A phenylalanine sits at the very end of this target, an acylphosphatase from Apocrita, and the starting nanobody (VHH) gathered several side chains around its ring. All structures here are models, and each verdict reflects a computed assessment of the interface, with no affinity ever measured.

Target sequence: MQAVDDPLCREPLISVEFEVFGKVQGVYFPKYVKDICLQLKICGWVKNSKTGTILGKMQGPRALVDQMAQWLTSVGSPGSEIHHCEFTNWETVTKQQYQGFMIRF

Starting nanobody: EVQLVESGGGLVQPGGSLRLSCAASGGISSGDNMGWFRQAPGKEREFVAAIDLGDGNTAYADSVKGRFTISADNSKNTAYLQMNSLKPEDTAVYYCAKQNDYGDVDWGQGTLVTVSS

Numbering runs sequentially along each chain, without an antibody scheme. That ring, the target's Phe105, was contacted by the binder's Asn33, Phe37, Ala50, Ala97, Gln99 and Val105. Elsewhere, CDR2 reached the target's Lys34 and CDR3 lay against its Tyr28. Each variant was built on the best design so far, called the parent sequence, and compared with it. All mutations are in the binder.

The CDR2 pair A50S and D52G left predicted binding about the same. Ala50 had rested on the target's Phe105, and Asp52 had formed a salt bridge with its Lys34. The variant gave no reliable pose, so contacts could not explain the tie or show that either residue was dispensable. The parent sequence stayed.

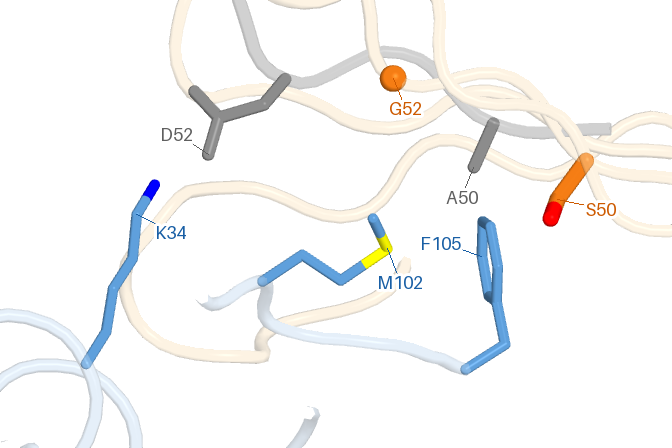
A50S and D52G near the target's Lys34, Met102 and Phe105, with old side chains gray, new ones orange and target residues blue. Each close-up shows one of several predicted models, with close polar atoms joined by dashes; only those that persist from model to model count as bonds in the text.

N33R, in CDR1, was predicted to strengthen binding greatly. Asn33 had hydrogen-bonded to the backbone of the target's Ile103 and touched Phe105, whereas arginine packed against both residues. Its long side chain probably covered this greasy patch better, outweighing the loss of that bond and of another between the binder's Gln99 and the target's Arg104 backbone. This became the parent sequence.

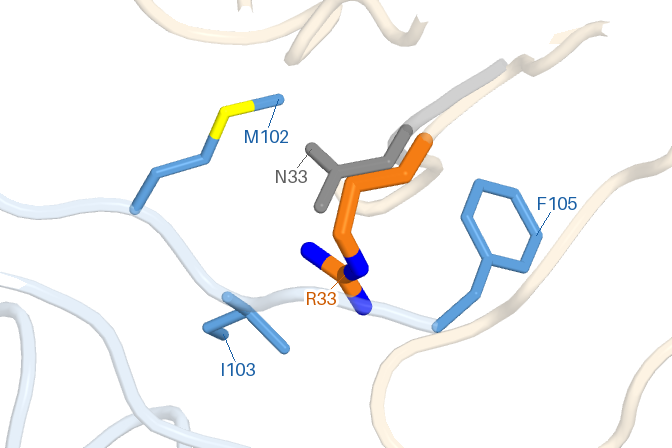
N33R beside the target's Met102, Ile103 and Phe105.

For D52T in CDR2, the predicted effect was strongly negative. Threonine lacks the charge that paired Asp52 with the target's Lys34, and no dependable pose emerged. The salt bridge may have mattered to this parent sequence, although the earlier tie involving D52G cautions against calling it essential. Asp52 was kept.

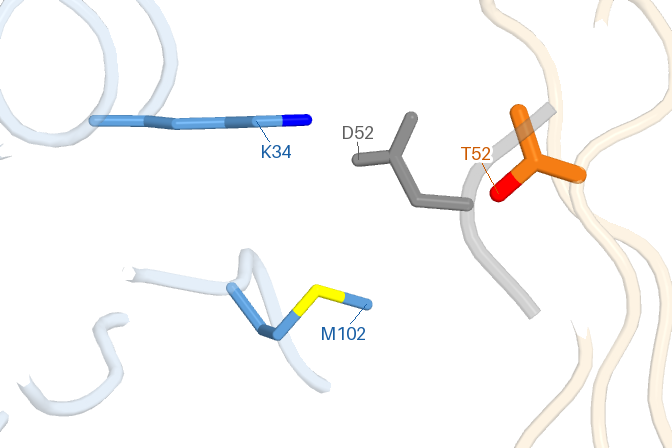
D52T with the target's Lys34 and Met102.

G103H, in CDR3, was predicted to weaken binding. Gly103 had only grazed the target's Asn48, while histidine packed on Pro30, Lys31 and Ile103 and made a backbone hydrogen bond to Asn48. The pose shifted, adding contacts for the binder's Gln99 and Tyr102 but pulling Arg33 off the target's Ile103 and breaking the salt bridges from Asp52 and Asp55 to Lys34. That was apparently a poor trade, and glycine stayed.

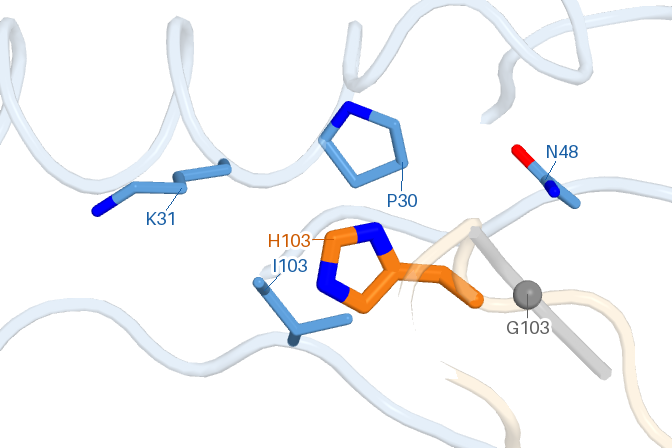
G103H among the target's Pro30, Lys31, Asn48 and Ile103.

Together, I51F and D55E in CDR2 were predicted to weaken binding sharply. Ile51 had made marginal contact with the target's Met102, and Asp55 had paired with Lys34. The variant could not be placed with confidence. A bulky ring might have distorted the loop, or the longer acid might have misplaced its charge, but the two could not be separated. Neither was retained.

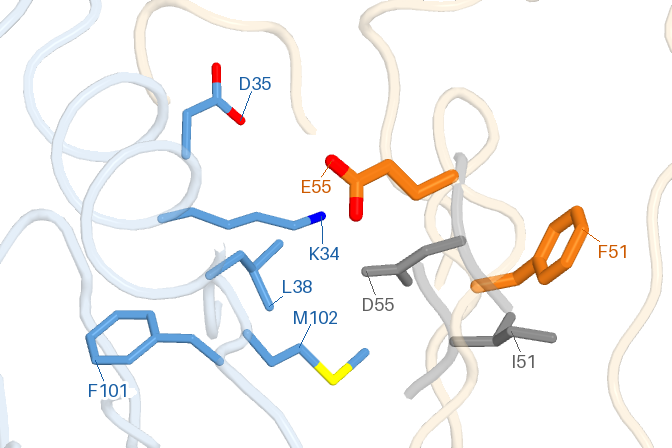
I51F and D55E with the target's Lys34, Asp35, Leu38, Phe101 and Met102.

T58P, also in CDR2, had a negative predicted effect and was dropped. Threonine and proline both just brushed the target's Met102, so contacts offered no explanation. Proline restricts the backbone and removes an amide hydrogen, which may have suited this stretch poorly.

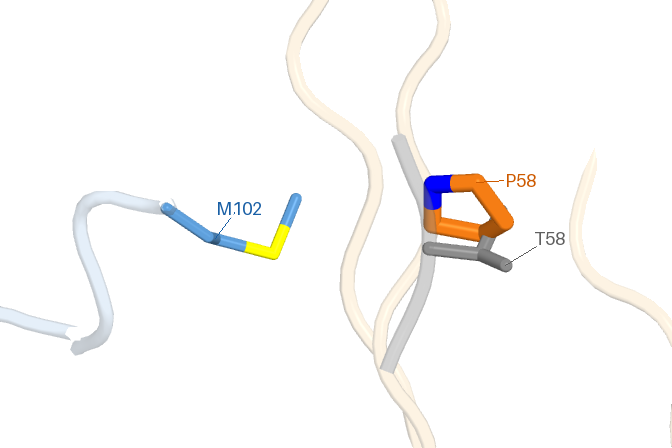
T58P near the target's Met102.

With R33M in CDR1, the model predicted weaker binding. Methionine preserved arginine's packing on the target's Ile103 and Phe105 and added Met102, but the binder's Asn57 lost its hydrogen bond to the target's Gln99 backbone. Greasy contact alone therefore seemed insufficient, and arginine's polar tip may have helped too. Arg33 remained.

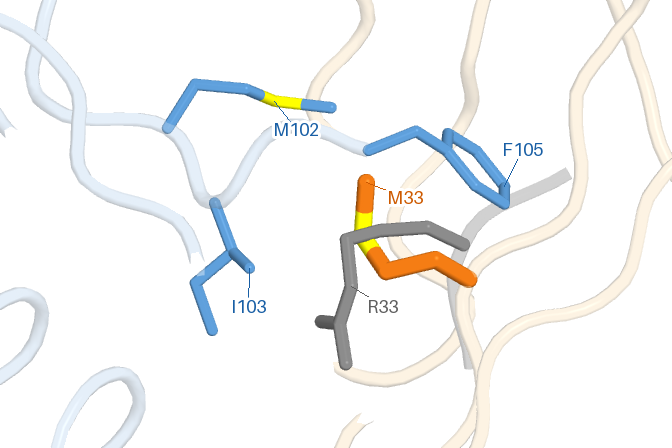
R33M against the target's Met102, Ile103 and Phe105.

Combining M34V in CDR1 with D101Y in CDR3 gave a strongly negative predicted effect. The binder's Met34 had scarcely reached the target's Phe105, and Asp101 had lain against Tyr28. No trustworthy pose was found. Position 34 normally faces the nanobody core, so either altered internal packing or the new ring could have been responsible. Both were discarded.

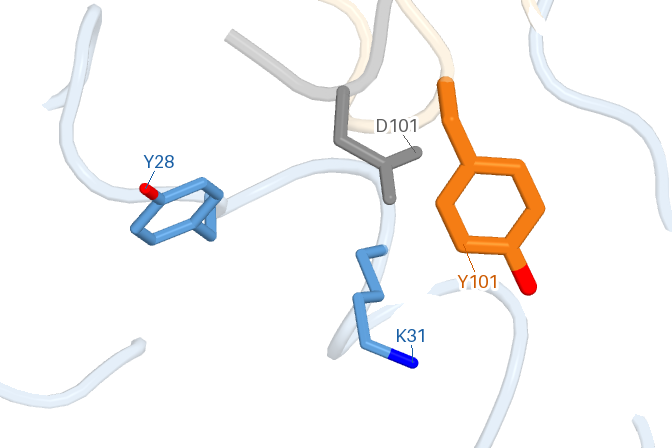
D101Y near the target's Tyr28 and Lys31.

Q99H, in CDR3, was predicted to weaken binding substantially. The binder's Gln99 had packed against the target's Phe105, and the histidine variant had no credible pose. A rigid ring may have fitted badly where a flexible amide side chain could adapt. The parent sequence was unchanged.

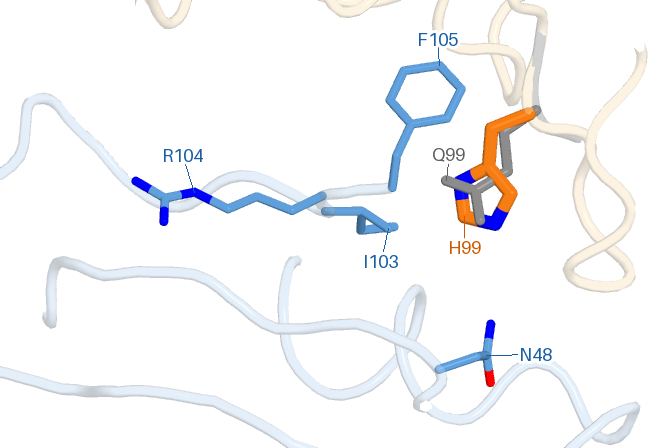
Q99H laid onto the earlier design's pose, with the target's Asn48, Ile103, Arg104 and Phe105.

N57R in CDR2 and Y102L in CDR3 were jointly predicted to strengthen binding. At position 57, a hydrogen bond to the target's Gln99 backbone gave way to arginine packing on Gly100. The binder's Tyr102 had packed on and hydrogen-bonded to the target's Tyr28, while leucine packed on both Tyr28 and Gly26. A closer fit against these loops may have helped, though neither mutation could be credited alone. Both entered the parent sequence.

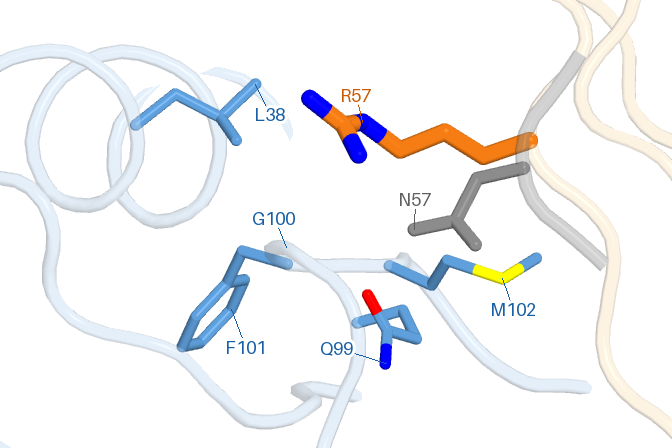
N57R with the target's Leu38, Gln99, Gly100, Phe101 and Met102.

The predicted effect of A50V in CDR2 was large and negative. Ala50 had sat against the target's Phe105, and valine left no convincing pose. Its branched side chain probably crowded the ring. Serine, closer to alanine in size, had been part of a tie, though also without a reliable pose. Alanine stayed.

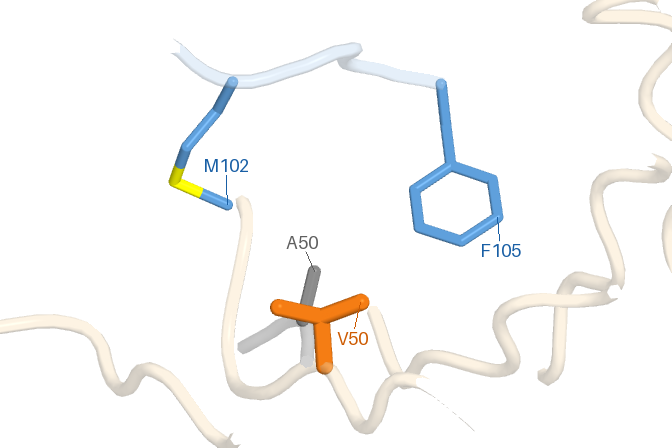
A50V next to the target's Met102 and Phe105.

G35S, in CDR1, was predicted to weaken binding markedly and was set aside. Gly35 had made only slight contact with the target's Phe105, yet with serine the complex could not be modelled confidently. Glycine's likely contribution was empty space for the ring, which even a small side chain would invade.

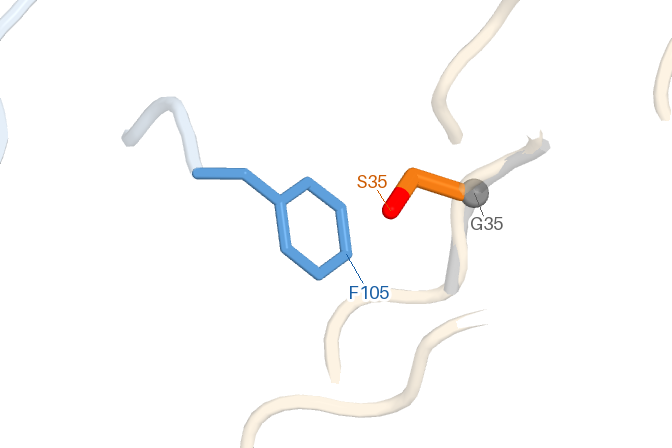
G35S laid onto the earlier design's pose, beside the target's Phe105.

Pairing D55E in CDR2 with G103Q in CDR3 was predicted to weaken binding severely. Glu55 made no stable contact where aspartate had bridged to the target's Lys34. Gln103 went beyond glycine's light touch, packing on the target's Pro30 and Ile103 and making a backbone hydrogen bond to Asn48.

The pose shifted, and the binder's Arg33, Gln99 and Leu102 gained hydrogen bonds involving backbone. However, Asp52 lost the target's Lys34, Ala59 lost Met102, and Arg33 stopped packing on Ile103. The resemblance to G103H suggested that a large side chain here displaced the binder, though D55E may have shared the blame. Neither was adopted.

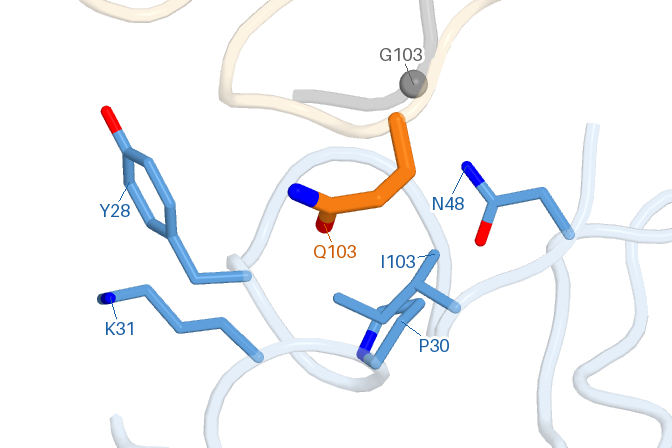
G103Q with the target's Tyr28, Pro30, Lys31, Asn48 and Ile103.

V105E, in CDR3, had a positive predicted effect. The binder's Val105 had packed on the target's Phe105, whereas glutamate hardly touched it. The contacts did not account for the gain, although a polar residue may have been more comfortable at the rim of the interface. Glu105 joined the parent sequence.

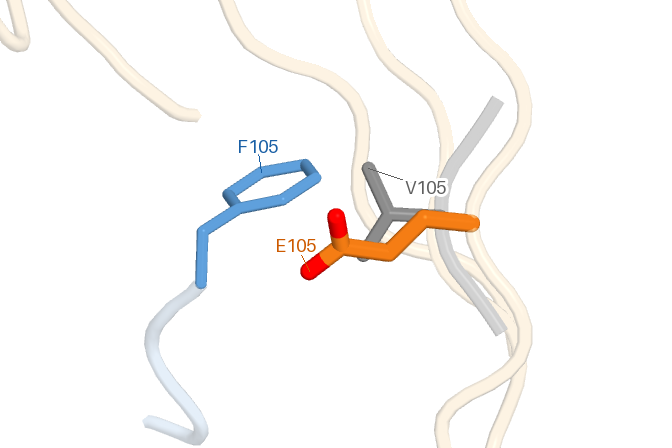
The binder's V105E beside the target's Phe105.

D55S, in CDR2, was predicted to weaken binding. Serine had no lasting contact to replace aspartate's salt bridge with the target's Lys34, and the binder's Arg33 now lay close to that lysine. Asp55 had probably both held Lys34 and offset the repulsion between these positive charges, and it was retained.

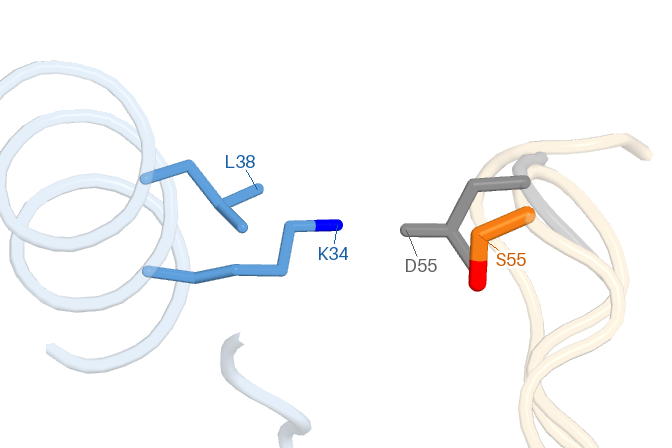
D55S near the target's Lys34 and Leu38.

On its own, D101Y in CDR3 gave a strongly negative predicted effect. Asp101 had packed on the target's Tyr28 and Lys31, and tyrosine kept both contacts while adding Ile103, so lost packing was not the explanation. A compact acid may simply have suited the neighborhood of Lys31 better. This mutation might also have accounted for the earlier result with M34V. It was not carried forward.

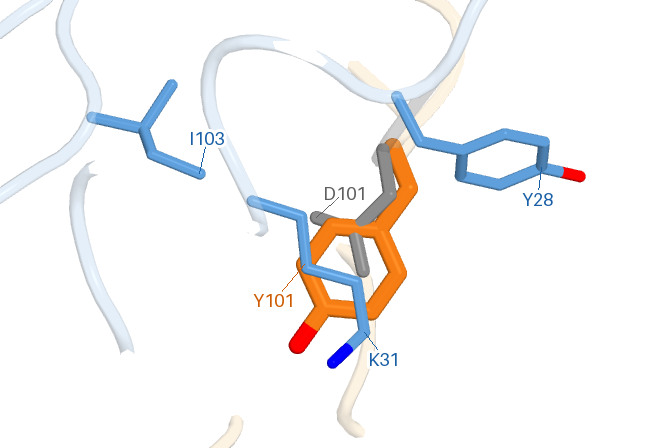
D101Y against the target's Tyr28, Lys31 and Ile103.

The best design overall carried N33R, N57R, Y102L and V105E, and was predicted to bind far more strongly than the start, with a confidently modelled interface. In this model, Arg33 and Arg57 also made the hydrogen bonds to the target's Ile103 and Gln99 backbones that the original asparagines had made.

Final sequence: EVQLVESGGGLVQPGGSLRLSCAASGGISSGDRMGWFRQAPGKEREFVAAIDLGDGRTAYADSVKGRFTISADNSKNTAYLQMNSLKPEDTAVYYCAKQNDLGDEDWGQGTLVTVSS

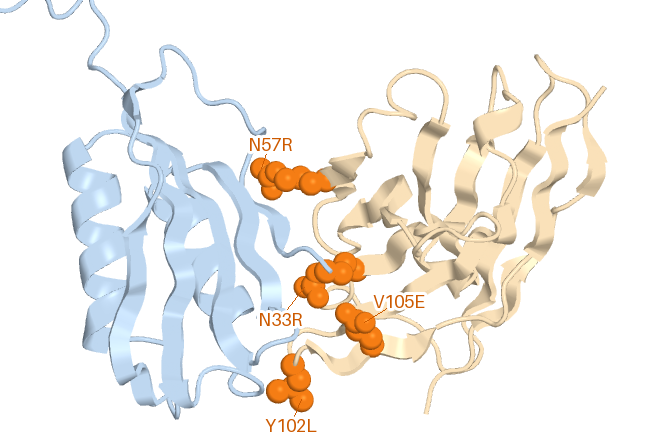
The whole final complex, with the target pale blue, the binder pale orange and side chains that differ from the start as orange spheres.

For this target, the predictions favor a snug pocket around its Phe105, lined by the binder's Arg33, Phe37, Ala50, Ala97 and Gln99, with Gly35 leaving room and glutamate preferred to valine at binder position 105. Long side chains with polar tips, Arg33 and Arg57, suit the target's stretch from Gln99 to Ile103, where Ala59 also meets Met102. The target's Lys34 is best served by two short acids, Asp52 and Asp55. Its Tyr28 is covered by the binder's Asp101 and Leu102, although the leucine was only tested together with Arg57.

The predictions argue against crowding the pocket at binder positions 35 and 50, putting rings at 99 or 101, introducing proline at 58, or removing the charges facing Lys34. They also disfavor large side chains at binder position 103, where new contacts came with a shifted pose and broken salt bridges.